The target is a bacterial DUF2849 domain-containing protein from Pseudomonadota, and the sequence used may be just one of its domains. The binding site combines a helix face, a stretch of strand and several neighboring loops. The binder is a nanobody, numbered sequentially along its chain rather than by an antibody scheme. All structures and outcomes here are computed, not measured, and real binding may differ.

Target sequence: MTSPLQRKLKISGPTVVTANRLADGISVWLTATGGWSETIAQAAVGTTSDEVLRLLDIAHADEITAVGAYPAPAVLAADGTPQPANLRERIRVTGPTISLPGAA

Starting nanobody: QVQLQESGGGLVQAGGSLRLSCTVSGRILSSLNLGWFRQAAGKGREFVAAMSWSLDVTYHTDSVKGRFTISKDSAKNTMYLQMNSLKPEDTAVYYCAHLGFWVPNPSVEDVDNWGQGTQVTVSS

Here is the predicted structure of the unmutated complex.
Amino acid sequence: MTSPLQRKLKISGPTVVTANRLADGISVWLTATGGWSETIAQAAVGTTSDEVLRLLDIAHADEITAVGAYPAPAVLAADGTPQPANLRERIRVTGPTISLPGAA
Amino acid sequence: QVQLQESGGGLVQAGGSLRLSCTVSGRILSSLNLGWFRQAAGKGREFVAAMSWSLDVTYHTDSVKGRFTISKDSAKNTMYLQMNSLKPEDTAVYYCAHLGFWVPNPSVEDVDNWGQGTQVTVSS
């Protein structure tokens, strides 16, 4: 019986792997074919810790293209398309949002 | 490795119904992402519908929405494609496909394993 040395991730729902492209620093999302997309809608979605660990292994094998890969929570639209699940991930998709004080 | 075996194809008249089955065996992970693709004579394989068993989500291509329904029976390790209101343009070999990760509207490049296919022929 072999005791695994791998870290166990807590996966509470759909998860994508995101990083920053080395060449220009923009946010990118790992695809199912091992490439990087500028659009979260094309991200591969992991649903178990094993799937997310496989995605992270793929991302870490390509640290020349994109750096700082991490698992990010996602929500799925009605058609199963991944979307950012919290404010930090939404900012990565759309860029910084500037809110004016006291105004709409 | 996941093994896929399709069944349920055949000849049916336009407007009819058919239910395809895909039995999954071999090394089954705790999560399965499966889909149906089809290939008409002289054309490439095109996506039809997919589902994630762990997320209980489905995605259907626009041309089959409302007519085809993907579903599962986890106790039998079987995915189904219920095809209603069949049209002659639905004639194709239908393939069960395994997806290593969930991707809505997948392409053939997203598939890591294929079944052998089952023929569906819709006559007018």
């Amino acid at each position: 019986m072999t005791s695994p040395l791998q870290r166990k991730l807590k996966i509470s729902g759909p998860t994508v792997v995101t990083a920053n492209r080395l060449a220009d620093g923009i946010s990118v999302w790992l695809t199912a074919t091992g490439g990087w997309s500028e659009t979260i809608a094309q991200a591969a979605v992991g649903t178990t810790s094993d799937e997310v660990l496989r995605l992270l292994d793929i991302a870490h094998a390509d640290e020349i293209t994109a750096v700082g890969a991490y698992p990010a929570p996602a929500v799925l639209a009605a058609d199963g398309t991944p979307q950012p699940a919290n404010l930090r991930e939404r900012i990565r998709v759309t860029g910084p949002t500037i809110s004016l004080p006291g105004a709409a | 490795q996941v093994q896929l075996q399709e069944s349920g194809g055949g000849l049916v008249q336009a407007g009819g119904s058919l239910r395809l089955s895909c039995t999954v065996s071999g090394r089954i992970l705790s999560s399965l992402n499966l889909g149906w693709f089809r290939q008409a004579a002289g054309k490439g394989r095109e996506f039809v519908a997919a589902m994630s068993w762990s997320l209980d989500v489905t995605y259907h291509t626009d041309s089959v929405k409302g007519r085809f329904t993907i579903s599962k029976d986890s106790a039998k390790n079987t995915m189904y494609l219920q095809m209603n209101s069949l049209k002659p343009e639905d004639t194709a070999v239908y393939y069960c496909a395994h997806l290593g990760f969930w991707v809505p509207n997948p392409s053939v490049e997203d598939v890591d394993n294929w079944g052998q296919g089952t023929q569906v022929t819709v006559s007018s």

In the starting model, the nanobody's CDR1 lies by target T47 and E51, while CDR2 runs from target P14 and T47 across to L76 and D79. CDR3 reaches the target helix, which carries E51, R54, L55 and I58, as well as the segments around V45 and G80. Each mutant is compared with the parent sequence, meaning the best design up to that point. Mutations are always in the nanobody.

Can I order P104A without worrying about losing binding? P104, in CDR3, rests against target G80, T81 and P82.

Result: Yes, binding is predicted to improve, and P104A joins the parent sequence. Alanine keeps only the contact with T81, so the gain does not come from touching more of the target. A smaller residue, free of proline's ring, may let CDR3 settle more comfortably.

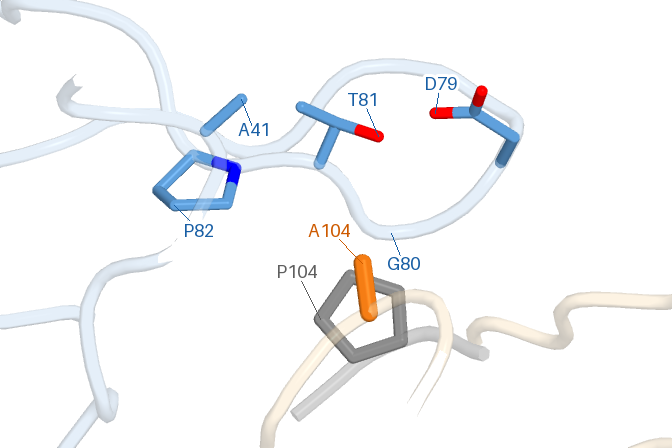
P104A beside target G80, T81 and P82, with the old side chain in gray, the new one in orange and target residues in blue. Each close-up shows one of several predicted models, with close polar atoms joined by dashes; the discussion ignores those that don't recur across predictions.

Is W102F beneficial, detrimental or neutral? W102, in CDR3, lies against target V45 and G80, pairs backbone to backbone with V45, and hydrogen bonds to the backbone of G80.

Result: Detrimental, with a large predicted loss. Phenylalanine keeps its hold on V45 and touches L76, but loses G80, and nanobody V57 comes away from target L76 and G80. Phenylalanine lacks tryptophan's ring NH and some of its reach, so it probably cannot bridge V45 and G80.

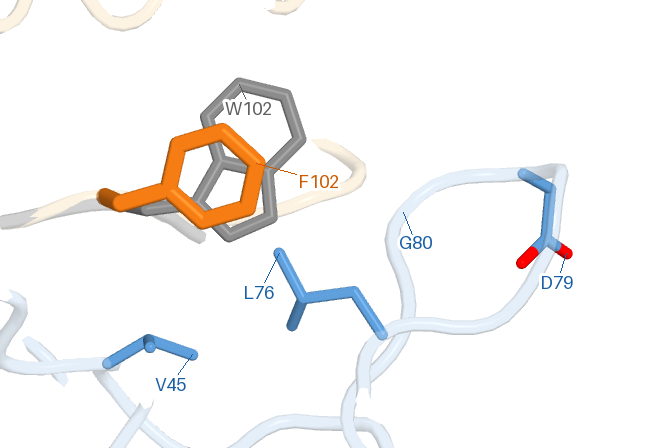
W102F among target V45, L76, D79 and G80.

Is S31V an upgrade over the parent sequence? S31, in CDR1, hydrogen bonds to target E51 in the parent's model.

Result: No, it is a predicted downgrade. Valine touches target T48 but gives up the hydrogen bond, and several contacts around target L76 and G80 shift. The acidic side chain of E51 likely needs a hydrogen bond donor here, which valine's side chain cannot supply.

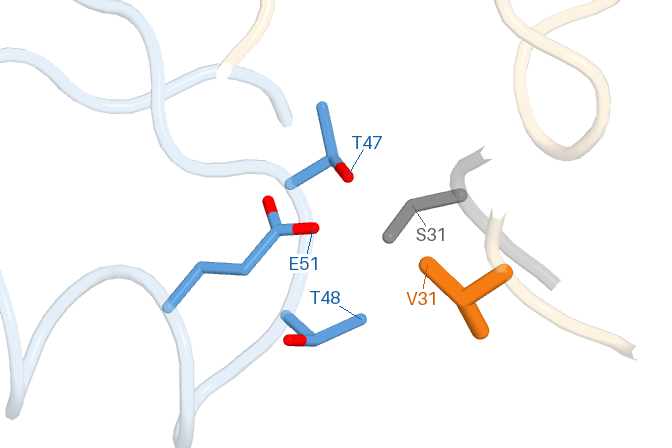
S31V near target T47, T48 and E51.

Can I order Y59H without giving up binding? Y59, in CDR2, leans on target D79.

Result: Yes, predicted binding holds about steady, and the parent sequence stays as it is. Histidine also leans on D79, and nanobody A104 picks up target G80. The two polar rings seem to serve about equally well against this loop.

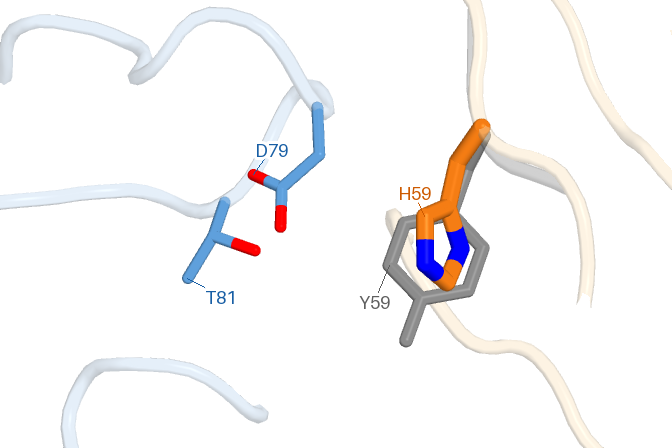
Y59H next to target D79 and T81.

Which label fits Y59P: beneficial, detrimental or neutral? It replaces the same CDR2 tyrosine that lies against target D79.

Result: Beneficial in the prediction, so the parent sequence now carries Y59P/P104A. Proline still touches D79. Nanobody S54 gains a hydrogen bond to target T47, V57 reaches target A78, and A104 reaches target G80, although W102 lies less closely against G80. Proline restricts the backbone and may hold CDR2 in a shape that suits the target.

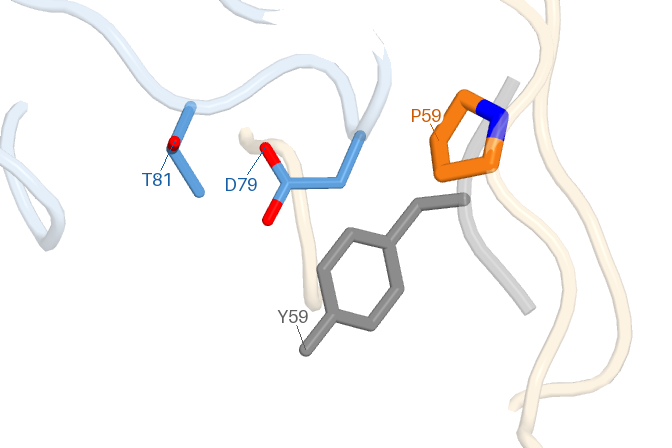
Y59P next to target D79 and T81.

Does P59L upgrade the parent sequence? The newly installed CDR2 proline sits against target D79.

Result: No, the model expects a downgrade. Leucine also touches D79, but nanobody V57 loses target A78 and G80, and A104 loses G80. Every residue tried at 59 reaches D79, so proline's advantage probably lies in how it positions its neighbors.

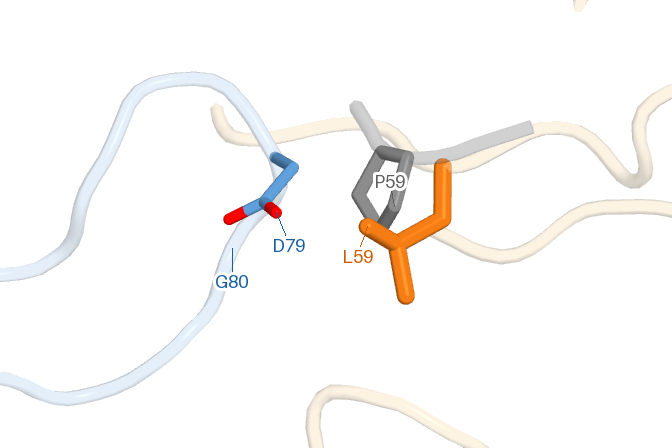
P59L beside target D79 and G80.

Is W102N safe to order, as far as binding goes? This CDR3 tryptophan covers target V45 and hydrogen bonds to the backbones of V45 and G80.

Result: No, predicted binding falls sharply. The model cannot place this mutant on the target with confidence, so its contacts are unknown. Asparagine can donate a hydrogen bond but is short and has no ring. Taken with W102F, this suggests that the site needs tryptophan's size and its donor together.

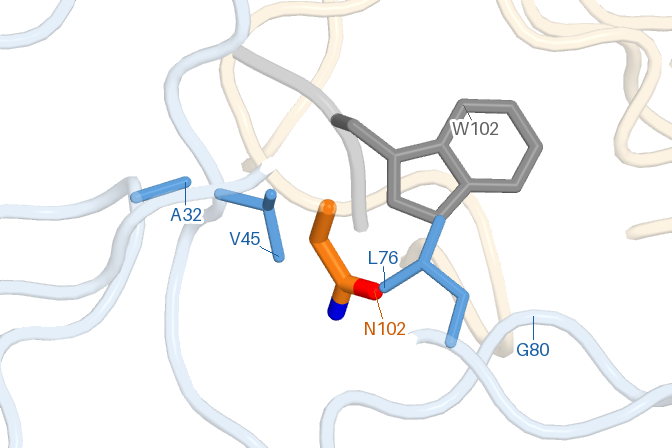
W102N laid onto the parent's pose, with target A32, V45, L76 and G80.

Choose one label for A104L: beneficial, detrimental or neutral? A104, in CDR3, now touches target G80 and T81.

Result: Detrimental, and by a wide predicted margin. Leucine keeps only T81. Some contacts appear elsewhere, including a hydrogen bond from the nanobody's G100 backbone to target R54, but nanobody S54, P59 and D110 lose target T47, D79 and A32, respectively. The larger side chain probably does not fit and nudges the whole binder out of position.

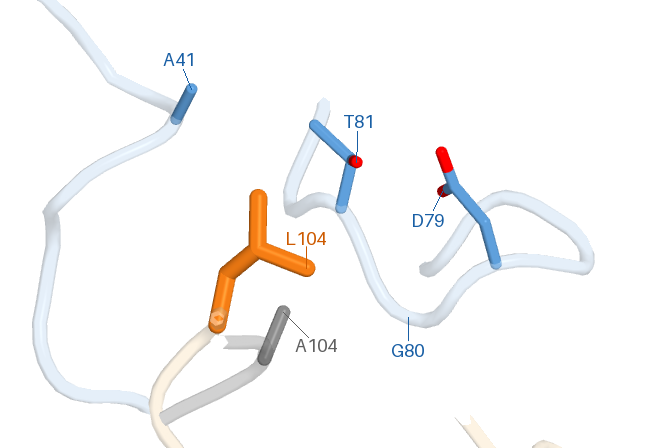
A104L near target A41, D79, G80 and T81.

Is V103Y an upgrade for binding? V103, in CDR3, only grazes target A32 and A44.

Result: No, it is a steep predicted downgrade. Tyrosine presses against both alanines and hydrogen bonds to the backbone of A32. However, nanobody S31 and S54 lose their hydrogen bonds to target T47, and V57 loses target A78. Making room for the ring may pull CDR1 and CDR2 away from their partners.

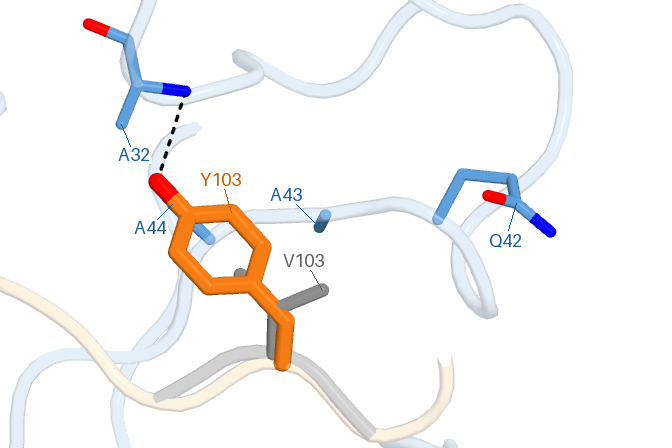
V103Y beside target A32, Q42, A43 and A44.

Can I order L55E without worrying about losing binding? Nanobody L55, in CDR2, nestles against target T47 and L76.

Result: No, binding is expected to drop a long way. Glutamate touches target P14 and L76 but leaves T47, and nanobody S54, V57 and D110 lose target T47, A78 and A32. Proline and leucine offer nothing to offset a negative charge, so this patch likely prefers a hydrophobic side chain.

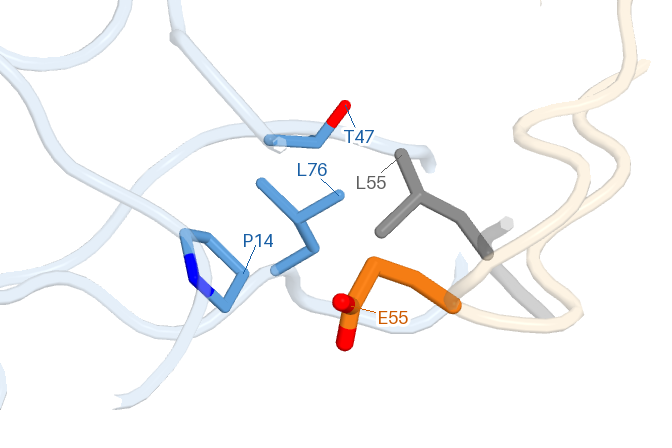
L55E among target P14, T47 and L76.

Would you call F101L beneficial, detrimental or neutral? F101, in CDR3, fits between target A32 and A44 on one side and the helix residues E51, R54, L55 and I58 on the other.

Result: Detrimental, with a severe loss in the model. Leucine reaches only target E51 and L55, and nanobody D110 loses target A32. Being hydrophobic is apparently not enough, and the pocket seems to need a broad ring to span it.

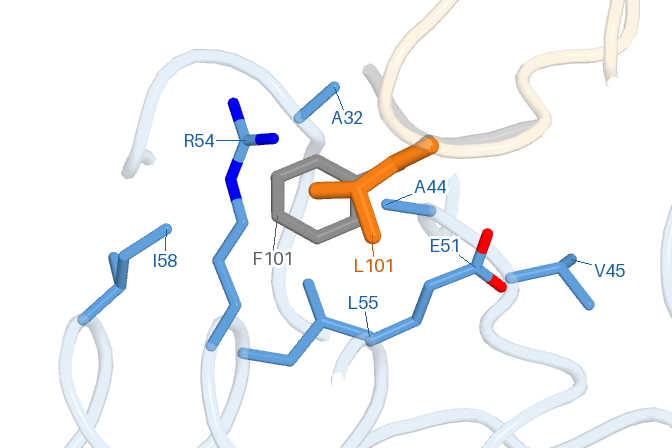
F101L with target A32, A44, V45, E51, R54, L55 and I58.

Is S54F a step up from the parent sequence? S54, in CDR2, hydrogen bonds to target T47.

Result: No, it is a predicted step down. Phenylalanine finds no lasting partner on the target. Nanobody L55 and V57 lose target L76 and A78, while W102 gains contact with L76 and G80. The mutation appears to trade a useful hydrogen bond for a ring with nowhere to sit.

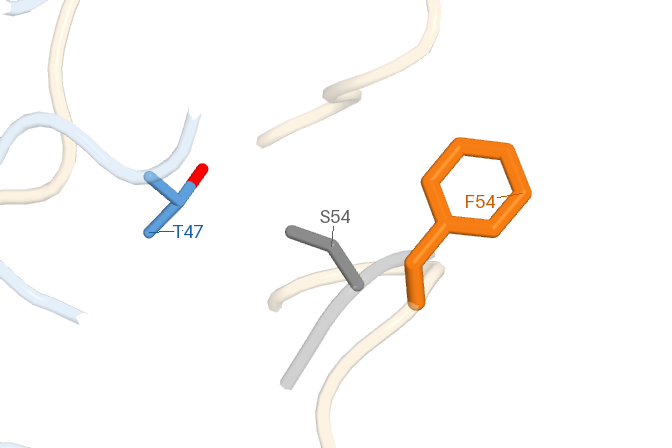
S54F near target T47.

Can I order F101A and expect to keep binding? The CDR3 phenylalanine fills the space between target A32, A44 and the helix face from E51 to I58.

Result: No, predicted binding is far weaker. Alanine merely brushes target A44 and V45 and does not reach the helix. As with leucine, the likely cost is a pocket left unfilled.

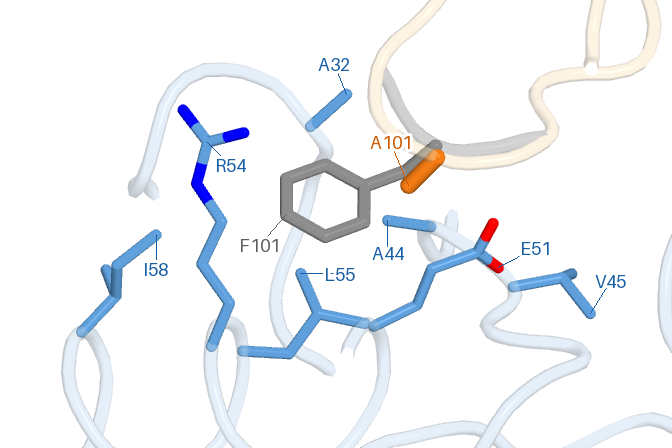
F101A with target A32, A44, V45, E51, R54, L55 and I58.

Is A104T beneficial, detrimental or neutral? The CDR3 alanine lies against target G80 and T81.

Result: Detrimental, with a large computed loss. Threonine keeps both contacts and adds hydrogen bonds to the backbones of G80 and T81. Nanobody W102 moves against target G80, while D110 loses target A32. These contacts do not explain so large a drop. Since alanine also outperforms proline and leucine, a tight limit on size is a reasonable inference.

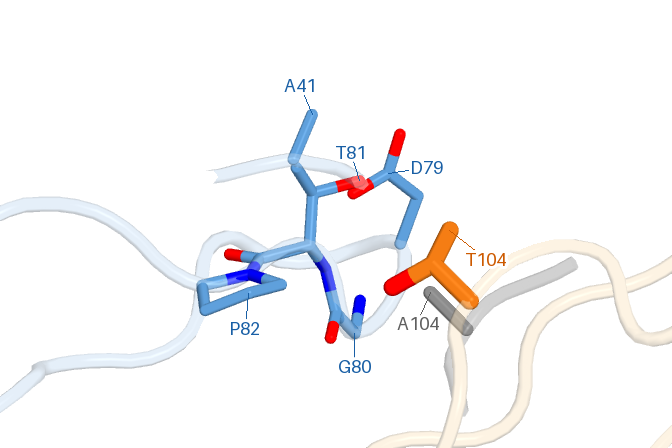
A104T near target A41, D79, G80, T81 and P82.

Is S31N an upgrade over the parent sequence? In the current parent, this CDR1 serine hydrogen bonds to target T47 and E51.

Result: Yes, it is a predicted upgrade, and S31N is carried forward. Asparagine keeps both partners. Nanobody N33 now also hydrogen bonds to target E51, and the G100 backbone bonds to target R54. The amide can both donate and accept hydrogen bonds, as serine can and valine cannot, and its extra reach may seat the binder better against the helix.

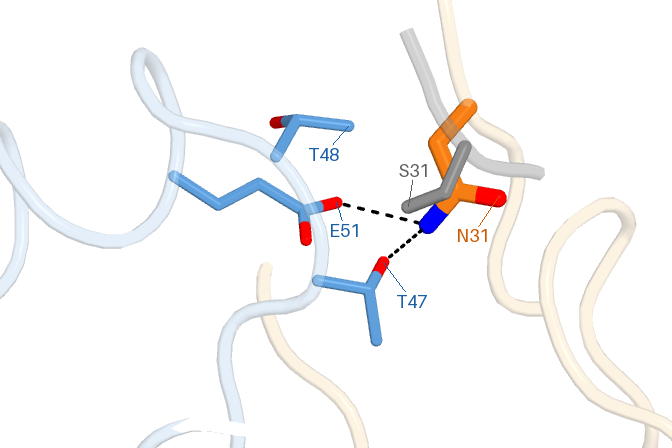
S31N near target T47, T48 and E51.

Can I order V103F without putting binding at risk? V103, in CDR3, now makes only glancing contact with target A32.

Result: No, binding is predicted to drop. Phenylalanine lies against target A32, A43 and A44, with no contacts lost elsewhere, so the contacts alone do not account for the decline. Both aromatic residues tried here touch more of the target and fare worse, which suggests that bulk is unwelcome.

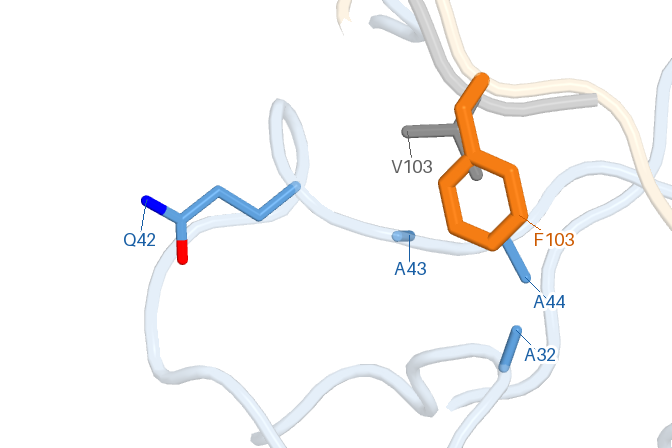
V103F beside target A32, Q42, A43 and A44.

The best design overall is S31N/Y59P/P104A. It is predicted to bind far better than the starting nanobody, and its interface is modelled with confidence.

Final nanobody: QVQLQESGGGLVQAGGSLRLSCTVSGRILSNLNLGWFRQAAGKGREFVAAMSWSLDVTPHTDSVKGRFTISKDSAKNTMYLQMNSLKPEDTAVYYCAHLGFWVANPSVEDVDNWGQGTQVTVSS

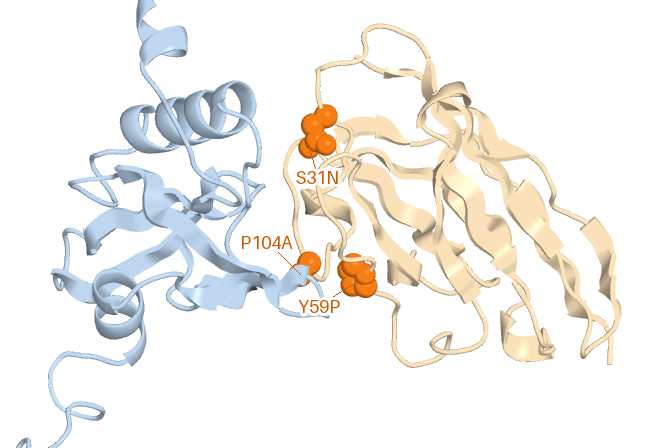
The whole final complex, with the target in pale blue, the nanobody in pale orange and the side chains that differ from the start as orange spheres.

What does this target want from a binder? The predictions favor a CDR3 anchored by two aromatic residues. Phenylalanine at 101 fills the pocket between the target helix and A32 and A44, while tryptophan at 102 covers target V45 and hydrogen bonds to the backbone of G80. Every replacement tried at either position costs a great deal of predicted binding.

Around that core, the predictions favor small polar side chains facing target T47 and E51, with asparagine at nanobody position 31 and serine at 54, supported by N33. They also favor a hydrophobic residue such as leucine at nanobody position 55, against target L76, and proline at 59, beside target D79.

They argue against a negative charge at nanobody position 55, a nonpolar side chain at 31 or 54, an aromatic ring at 103, and residues larger than alanine at 104. At 103 and 104, even added contacts and new hydrogen bonds come with weaker predicted binding, so these positions are best kept small.